Client: The target is a PapB/FocB family fimbrial expression transcriptional regulator from Escherichia coli.

Target sequence: MKLDEYIIDDRQNYSFPITRKGKITAGALPEEHFWLLIDISPIYSEKLIKAMQEHLVYGIPRKEVCEKHRVSNSYLSTGLNKLYHVNRTILKIISFYHEAKENS

Starting antibody Fv: VH: EVQLVQSGAEVKKPGASVKVSCKASGYTLTFYITHWVRQAPGQGLEWIGYINPDSGVTTYARKFQGRVTMTADTSTSTVYMELSSLRSEDTAVYYCARSSIYVGGLMDYWGQGTLVTVSS VL: DVQVTQSPSSLSASVGDRVTITCRSSQSIDLGDGFDDLSWYLHKPGKAPQLLIYEADERESGVPDRFSGSGSGTDFTLTISSLQPEDFATYYCQQEYDVVYTFGQGTKVEIK

Consultant: All the structures and binding changes here are computed predictions, not experimental observations.

Client: Numbering each chain sequentially, the first step makes heavy S100H and M107F in CDR-H3. What happens?

Consultant: It ranks higher than the start and becomes the running best. Heavy Ser100 makes a backbone hydrogen bond to target Thr25, whereas the histidine rests against target Phe16 and Pro17. Heavy Tyr102 also gains contact with target Ile24. The added nonpolar packing may help, though heavy 107, without a lasting contact either way, could contribute indirectly.

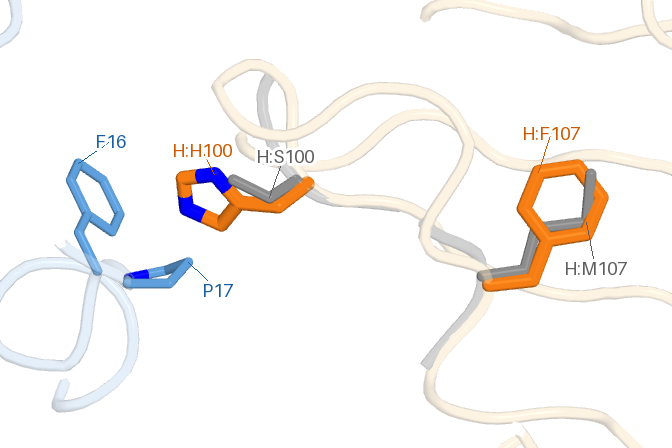
Heavy S100H and M107F with target Phe16 and Pro17, old side chains in gray, new ones in orange and target residues in blue. Dashes in these pictures mark polar contacts in a single prediction; only those that persist from model to model count as bonds in the text.

Client: What about adding heavy S99V, Y102L and L106Y in CDR-H3, with light E96D in CDR-L3?

Consultant: This ranks better, and all four carry forward. Heavy Tyr106 lies against target Arg20 and hydrogen-bonds to it, where leucine had no stable partner. Heavy Leu102 trades tyrosine's broad packing for contact with target His33 and a backbone bond to target Asn87, while heavy Val99 grazes target Thr25. Light Asp96 keeps the salt bridge to target Lys23 and adds a backbone bond. The pose shifts, pairing the backbones of heavy Gly104 and target Lys23. No substitution can be credited alone.

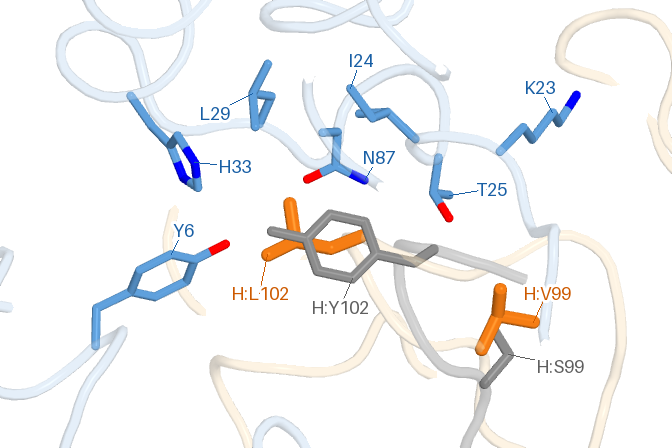
Heavy Y102L and S99V with target Lys23, Thr25, His33 and Asn87.

Client: And heavy I101A, L102Y and Y106L, with light L31Q in CDR-L1?

Consultant: That scores far below the running best. Heavy Ala101 keeps the backbone pairing with target Thr25 but lacks isoleucine's packing on target Tyr6 and Ala28. Heavy Leu106 lets go of target Arg20, and the shifted pose loses the heavy Gly104 pairing. New hydrogen bonds, from heavy Tyr102 to target His33 and from light Gln31 to target Arg62 and Ser77, apparently cannot compensate.

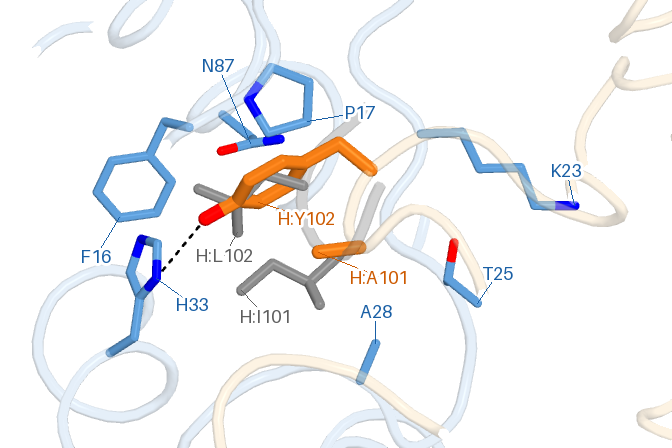
Heavy L102Y and I101A with target Pro17, Thr25, Ala28, His33 and Asn87.

Client: How do heavy L29F, in CDR-H1, and heavy L102F fare?

Consultant: They rank lower. Heavy Phe102 reaches target Tyr6, Leu29 and Leu91 as well as His33, but gives up the backbone bond to target Asn87. That may be a poor trade, although heavy 29, off the interface in both forms, could also matter.

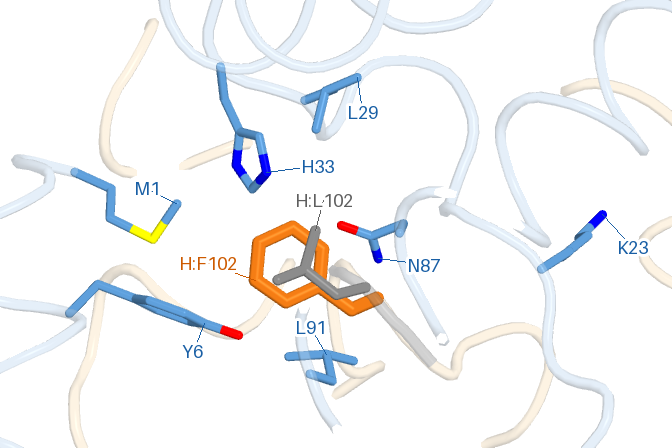
Heavy L102F with target Tyr6, Leu29, His33, Asn87 and Leu91.

Client: What of light Y54M in the framework and light Y97D in CDR-L3?

Consultant: The ranking is about the same, so neither is kept. Light Tyr54 leans on target Arg20, and light Tyr97 engages target Arg62 and Asn73. Both replacements lose these contacts and the pose moves, which suggests that the two rings are dispensable.

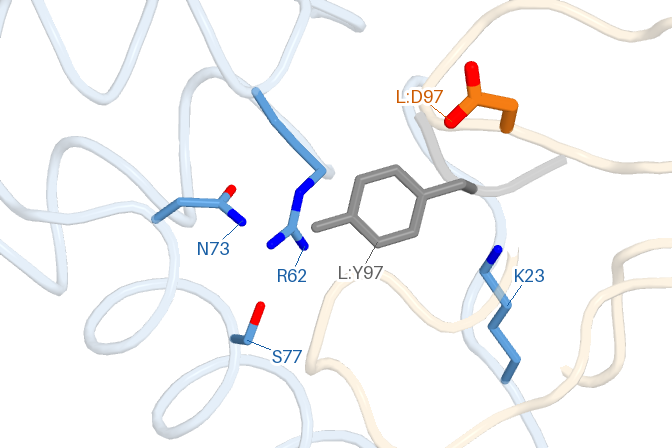
Light Y97D with target Lys23, Arg62, Asn73 and Ser77.

Client: Next is heavy I33Y in CDR-H1, with light Y97M.

Consultant: It ranks far worse, and no reliable pose emerges. In the running best, heavy Ile33 sits against target Ala28. Since light Tyr97 has just proved replaceable, I suspect the bulky tyrosine at heavy 33 does not fit, but the pair leaves that unproven.

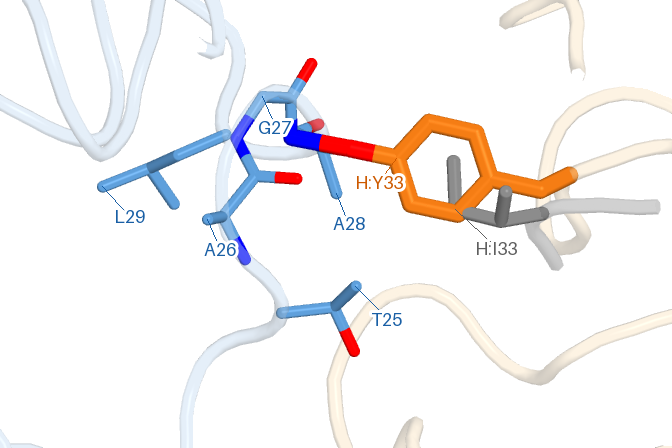
Heavy I33Y with target Ala26, Gly27, Ala28 and Leu29.

Client: And heavy T30V and F31N, in the same loop?

Consultant: They score about level with the running best, which stays. Heavy Val30 loses a faint touch on target Met1. Heavy Asn31 gives up phenylalanine's packing on target Met1 and Tyr6 and only brushes Ile8 and Asp9. This loop's hold on the target's N-terminus seems to count for little.

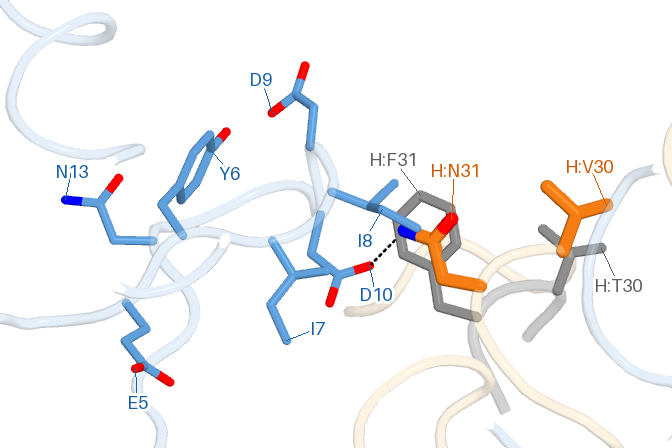
Heavy F31N and T30V with target Tyr6, Ile8 and Asp9.

Client: What about heavy V99P and Y106M, with light V99I and Y101G in CDR-L3?

Consultant: The variant ranks far lower, with no trustworthy structure to interpret. Beforehand, heavy Val99 and light Tyr101 only skim target Thr25, light Val99 meets target Pro61, and heavy Tyr106 holds target Arg20. Methionine lacks tyrosine's hydroxyl, and proline and glycine could reshape their loops, so several causes are plausible.

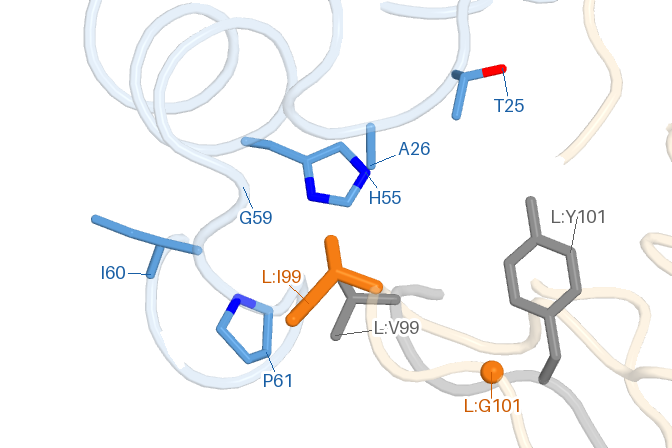
Light V99I and Y101G with target Thr25, Gly59 and Pro61.

Client: How about light G32L in CDR-L1, with light Y97G?

Consultant: The rank hardly moves, and the pair is left behind. Light Leu32 loses glycine's slight contact with target Asn81, and light Gly97 drops target Arg62 and Asn73. Again, the tyrosine looks well connected yet appears optional.

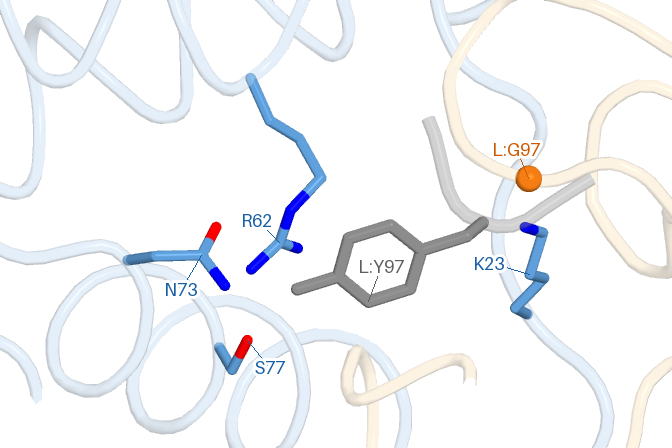
Light Y97G with target Lys23, Arg62, Asn73 and Ser77.

Client: Suppose heavy L29F and L102F come with heavy H100G and light D96E?

Consultant: That ranks worse than the running best. Heavy Gly100 retains the backbone bond to target Thr25, and light Glu96 the salt bridge to target Lys23. But the pose shifts, and light 96 and heavy Gly104 lose their backbone bonds to that lysine. Heavy Phe102 packs widely, including on target Phe16 and Ile24, without bonding to target Asn87. Broader packing need not improve a design.

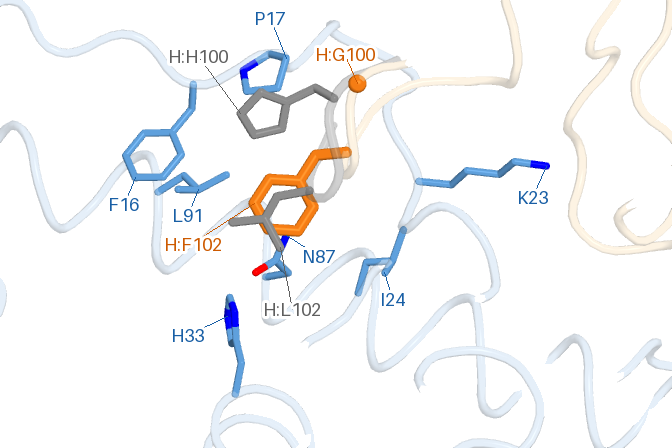
Heavy L102F and H100G with target Phe16, Ile24, His33, Asn87 and Leu91.

Client: What do heavy N52D in CDR-H2 and light D98G in CDR-L3 do?

Consultant: They score far below the running best, and the complex cannot be placed with confidence. Heavy Asn52 normally hydrogen-bonds to the backbone of target Gly27, while light Asp98 lies against target Pro61 and Arg62 and bonds to the latter's backbone. Aspartate lacks asparagine's donor group and glycine has no side chain, so either substitution could remove an anchor.

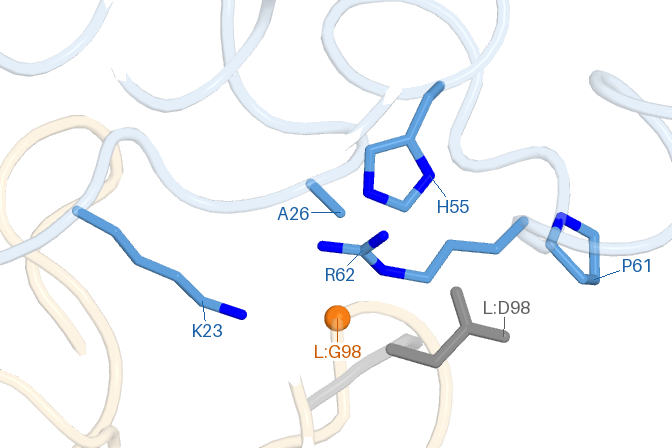
Light D98G, laid onto the earlier design's pose, with target His55, Pro61 and Arg62.

Client: And heavy Y32G, D54N, I101A and L102Y, across the three heavy loops?

Consultant: This ranks far worse. Heavy Gly32 loses a marginal contact with target Asp10, heavy Asn54 gains target Pro30, and heavy Tyr102 bonds to target His33 instead of Asn87. Heavy Ala101 still meets target Thr25 and Ala28 but misses Tyr6. As in the earlier I101A variant, contacts with target Gly22 and Lys23 are lost elsewhere, so isoleucine may help seat the loop.

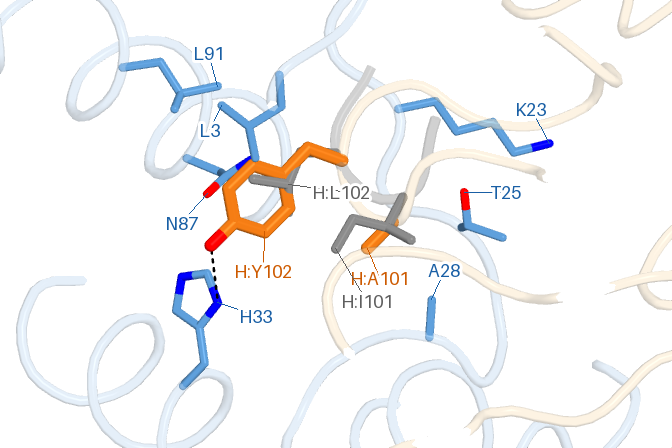
Heavy L102Y and I101A with target Lys23, Thr25, Ala28 and His33.

Client: What if heavy L102Y is paired with its neighbour, heavy V103Y?

Consultant: It roughly ties with the running best and is not adopted. Heavy Tyr102 hydrogen-bonds to target His33 and pairs with the backbone of target Lys23. Heavy Tyr103 packs against target Phe16, Arg20, Gly22 and Leu91, where valine makes only glancing contacts. The extra contacts bring no evident gain, but tyrosine at heavy 102 is tolerable in this setting.

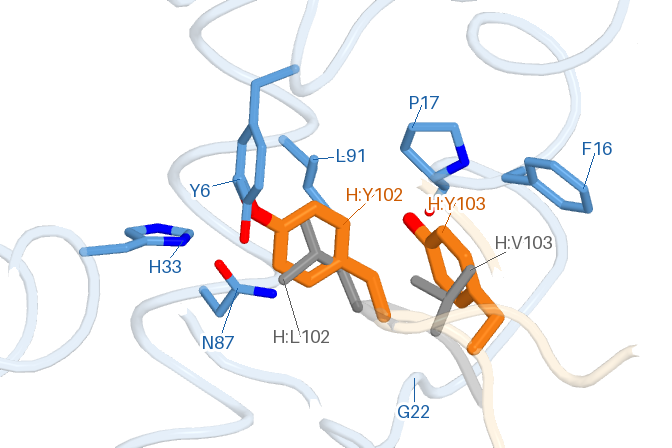
Heavy L102Y and V103Y with target Phe16, Gly22, His33, Asn87 and Leu91.

Client: Then heavy F31H, N52A and Y106Q, with light D98Y?

Consultant: The set ranks far lower and yields no dependable pose. It replaces the side chains that meet target Tyr6, Gly27, Arg20 and Arg62, respectively. Heavy Phe31 has been replaced without apparent cost, so the other three, all hydrogen-bonding, are likelier suspects.

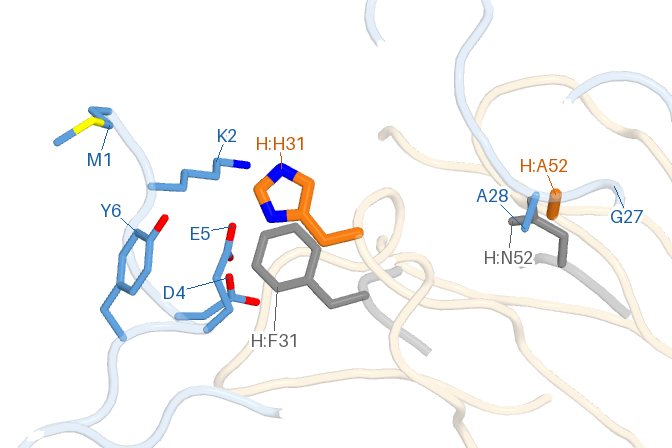
Heavy F31H and N52A with target Met1, Tyr6, Gly27 and Ala28.

Client: What comes of heavy H100S, L102Y and Y106L with light D96E, all starting residues?

Consultant: Together they score far below the running best. Heavy Ser100 keeps the backbone bond to target Thr25, and heavy Tyr102 rests on target Asn87 and Leu91. However, heavy Leu106 releases target Arg20, light Glu96 scarcely reaches target Lys23, and the heavy Gly104 pairing disappears as the pose moves. That again points to this basic stretch of the target.

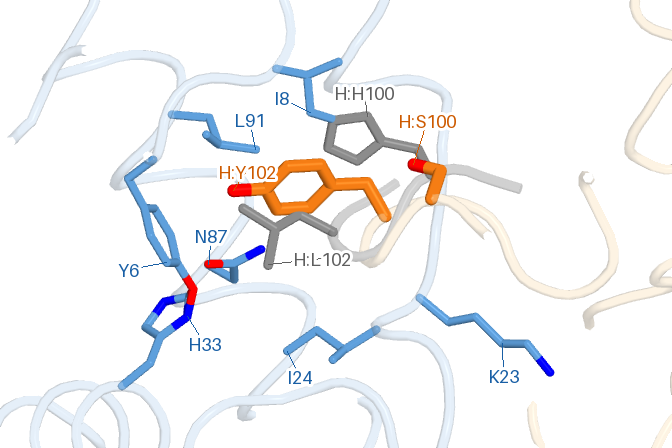
Heavy L102Y and H100S with target Lys23, His33, Asn87 and Leu91.

Client: How about light D37A in CDR-L1 and light E58D in CDR-L2?

Consultant: The pair ranks higher and becomes the running best. Both original residues have by now lost their starting salt bridges: light Asp37 only grazes target Lys23, and light Glu58 has no lasting partner. Alanine therefore gives up little, while light Asp58 forms a salt bridge with target Lys21. Heavy Val103 also settles against target Gly22. The new charge pair is a plausible cause, though it is not isolated.

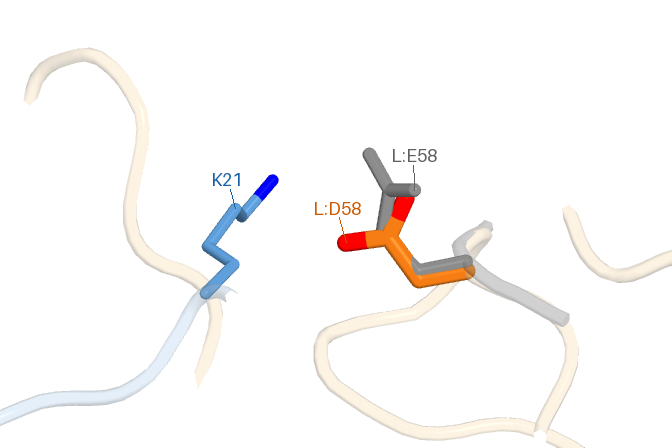
Light E58D with target Lys21.

Client: From there, what about heavy H100L and light D98Y?

Consultant: They rank far worse, leaving the pose uncertain. Heavy His100 bonds to target Thr25 through its backbone, as serine and glycine also can. Light Asp98 places a small acid beside target Pro61 and Arg62, and every variant replacing it lacks a convincing pose. That implicates the aspartate, though it never changes alone.

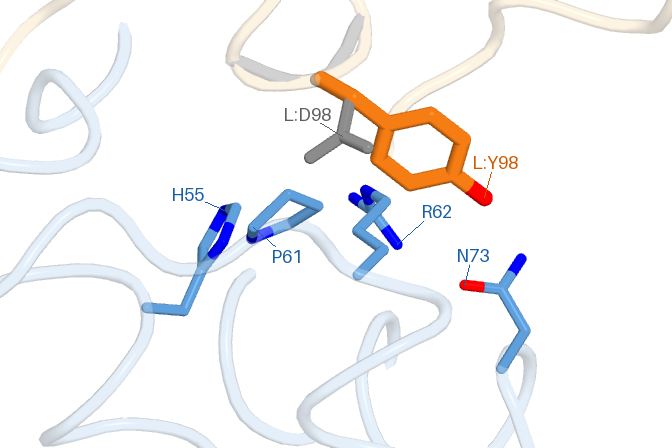
Light D98Y, laid onto the earlier design's pose, with target Pro61, Arg62 and Asn73.

Client: And heavy L102D with light Y97W?

Consultant: This scores far below the running best, with no credible pose. Heavy Leu102 lies against target His33 in largely nonpolar surroundings, where burying a charge would probably be costly. Light 97 tolerates smaller residues, but tryptophan might crowd target Arg62 and Asn73.

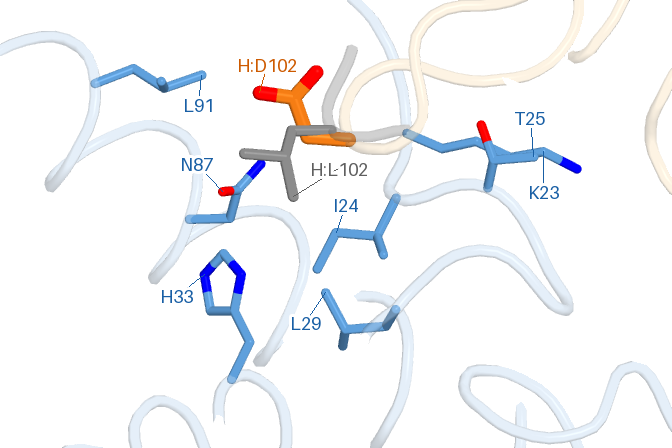
Heavy L102D, laid onto the earlier design's pose, with target Ile24, Leu29, His33, Asn87 and Leu91.

Client: Which design is best overall?

Consultant: The one carrying heavy S99V, S100H, Y102L, L106Y and M107F, with light D37A, E58D and E96D. It ranks far higher than the start, and its interface is confidently predicted.

Final design: VH: EVQLVQSGAEVKKPGASVKVSCKASGYTLTFYITHWVRQAPGQGLEWIGYINPDSGVTTYARKFQGRVTMTADTSTSTVYMELSSLRSEDTAVYYCARVHILVGGYFDYWGQGTLVTVSS VL: DVQVTQSPSSLSASVGDRVTITCRSSQSIDLGDGFDALSWYLHKPGKAPQLLIYEADDRESGVPDRFSGSGSGTDFTLTISSLQPEDFATYYCQQDYDVVYTFGQGTKVEIK

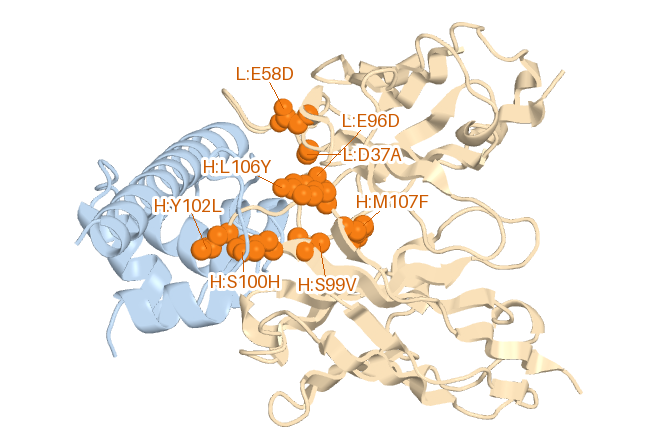
The whole final complex, with the target pale blue, the binder pale orange and side chains that differ from the start as orange spheres.

Client: So what does this target want from a binder?

Consultant: The predictions favor a close grip on the target loop from Arg20 to Ala28. Its basic residues suit tyrosine at heavy 106 and glutamate at light 60 for Arg20, aspartates at light 57 and 58 for Lys21, and aspartate at light 96 for Lys23. Its backbone pairs with heavy Ile101 and Gly104 and bonds to the amide of heavy Asn52. Aliphatic side chains at heavy 33 and 101 cover target Ala28, and the ring of light Phe35 spans target Gly22, Lys23 and Tyr84. Nearby, the predictions favor leucine at heavy 102 against target His33, and aspartate at light 98 by target Pro61 and Arg62.

Heavy 30 and 31 and light 32, 54 and 97 appear more forgiving. Since every substitution comes in company, the cautions are inferences: avoid bulk at heavy 33, trimming heavy 101, an acid at heavy 102, and replacing heavy Asn52, heavy Tyr106 or light Asp98.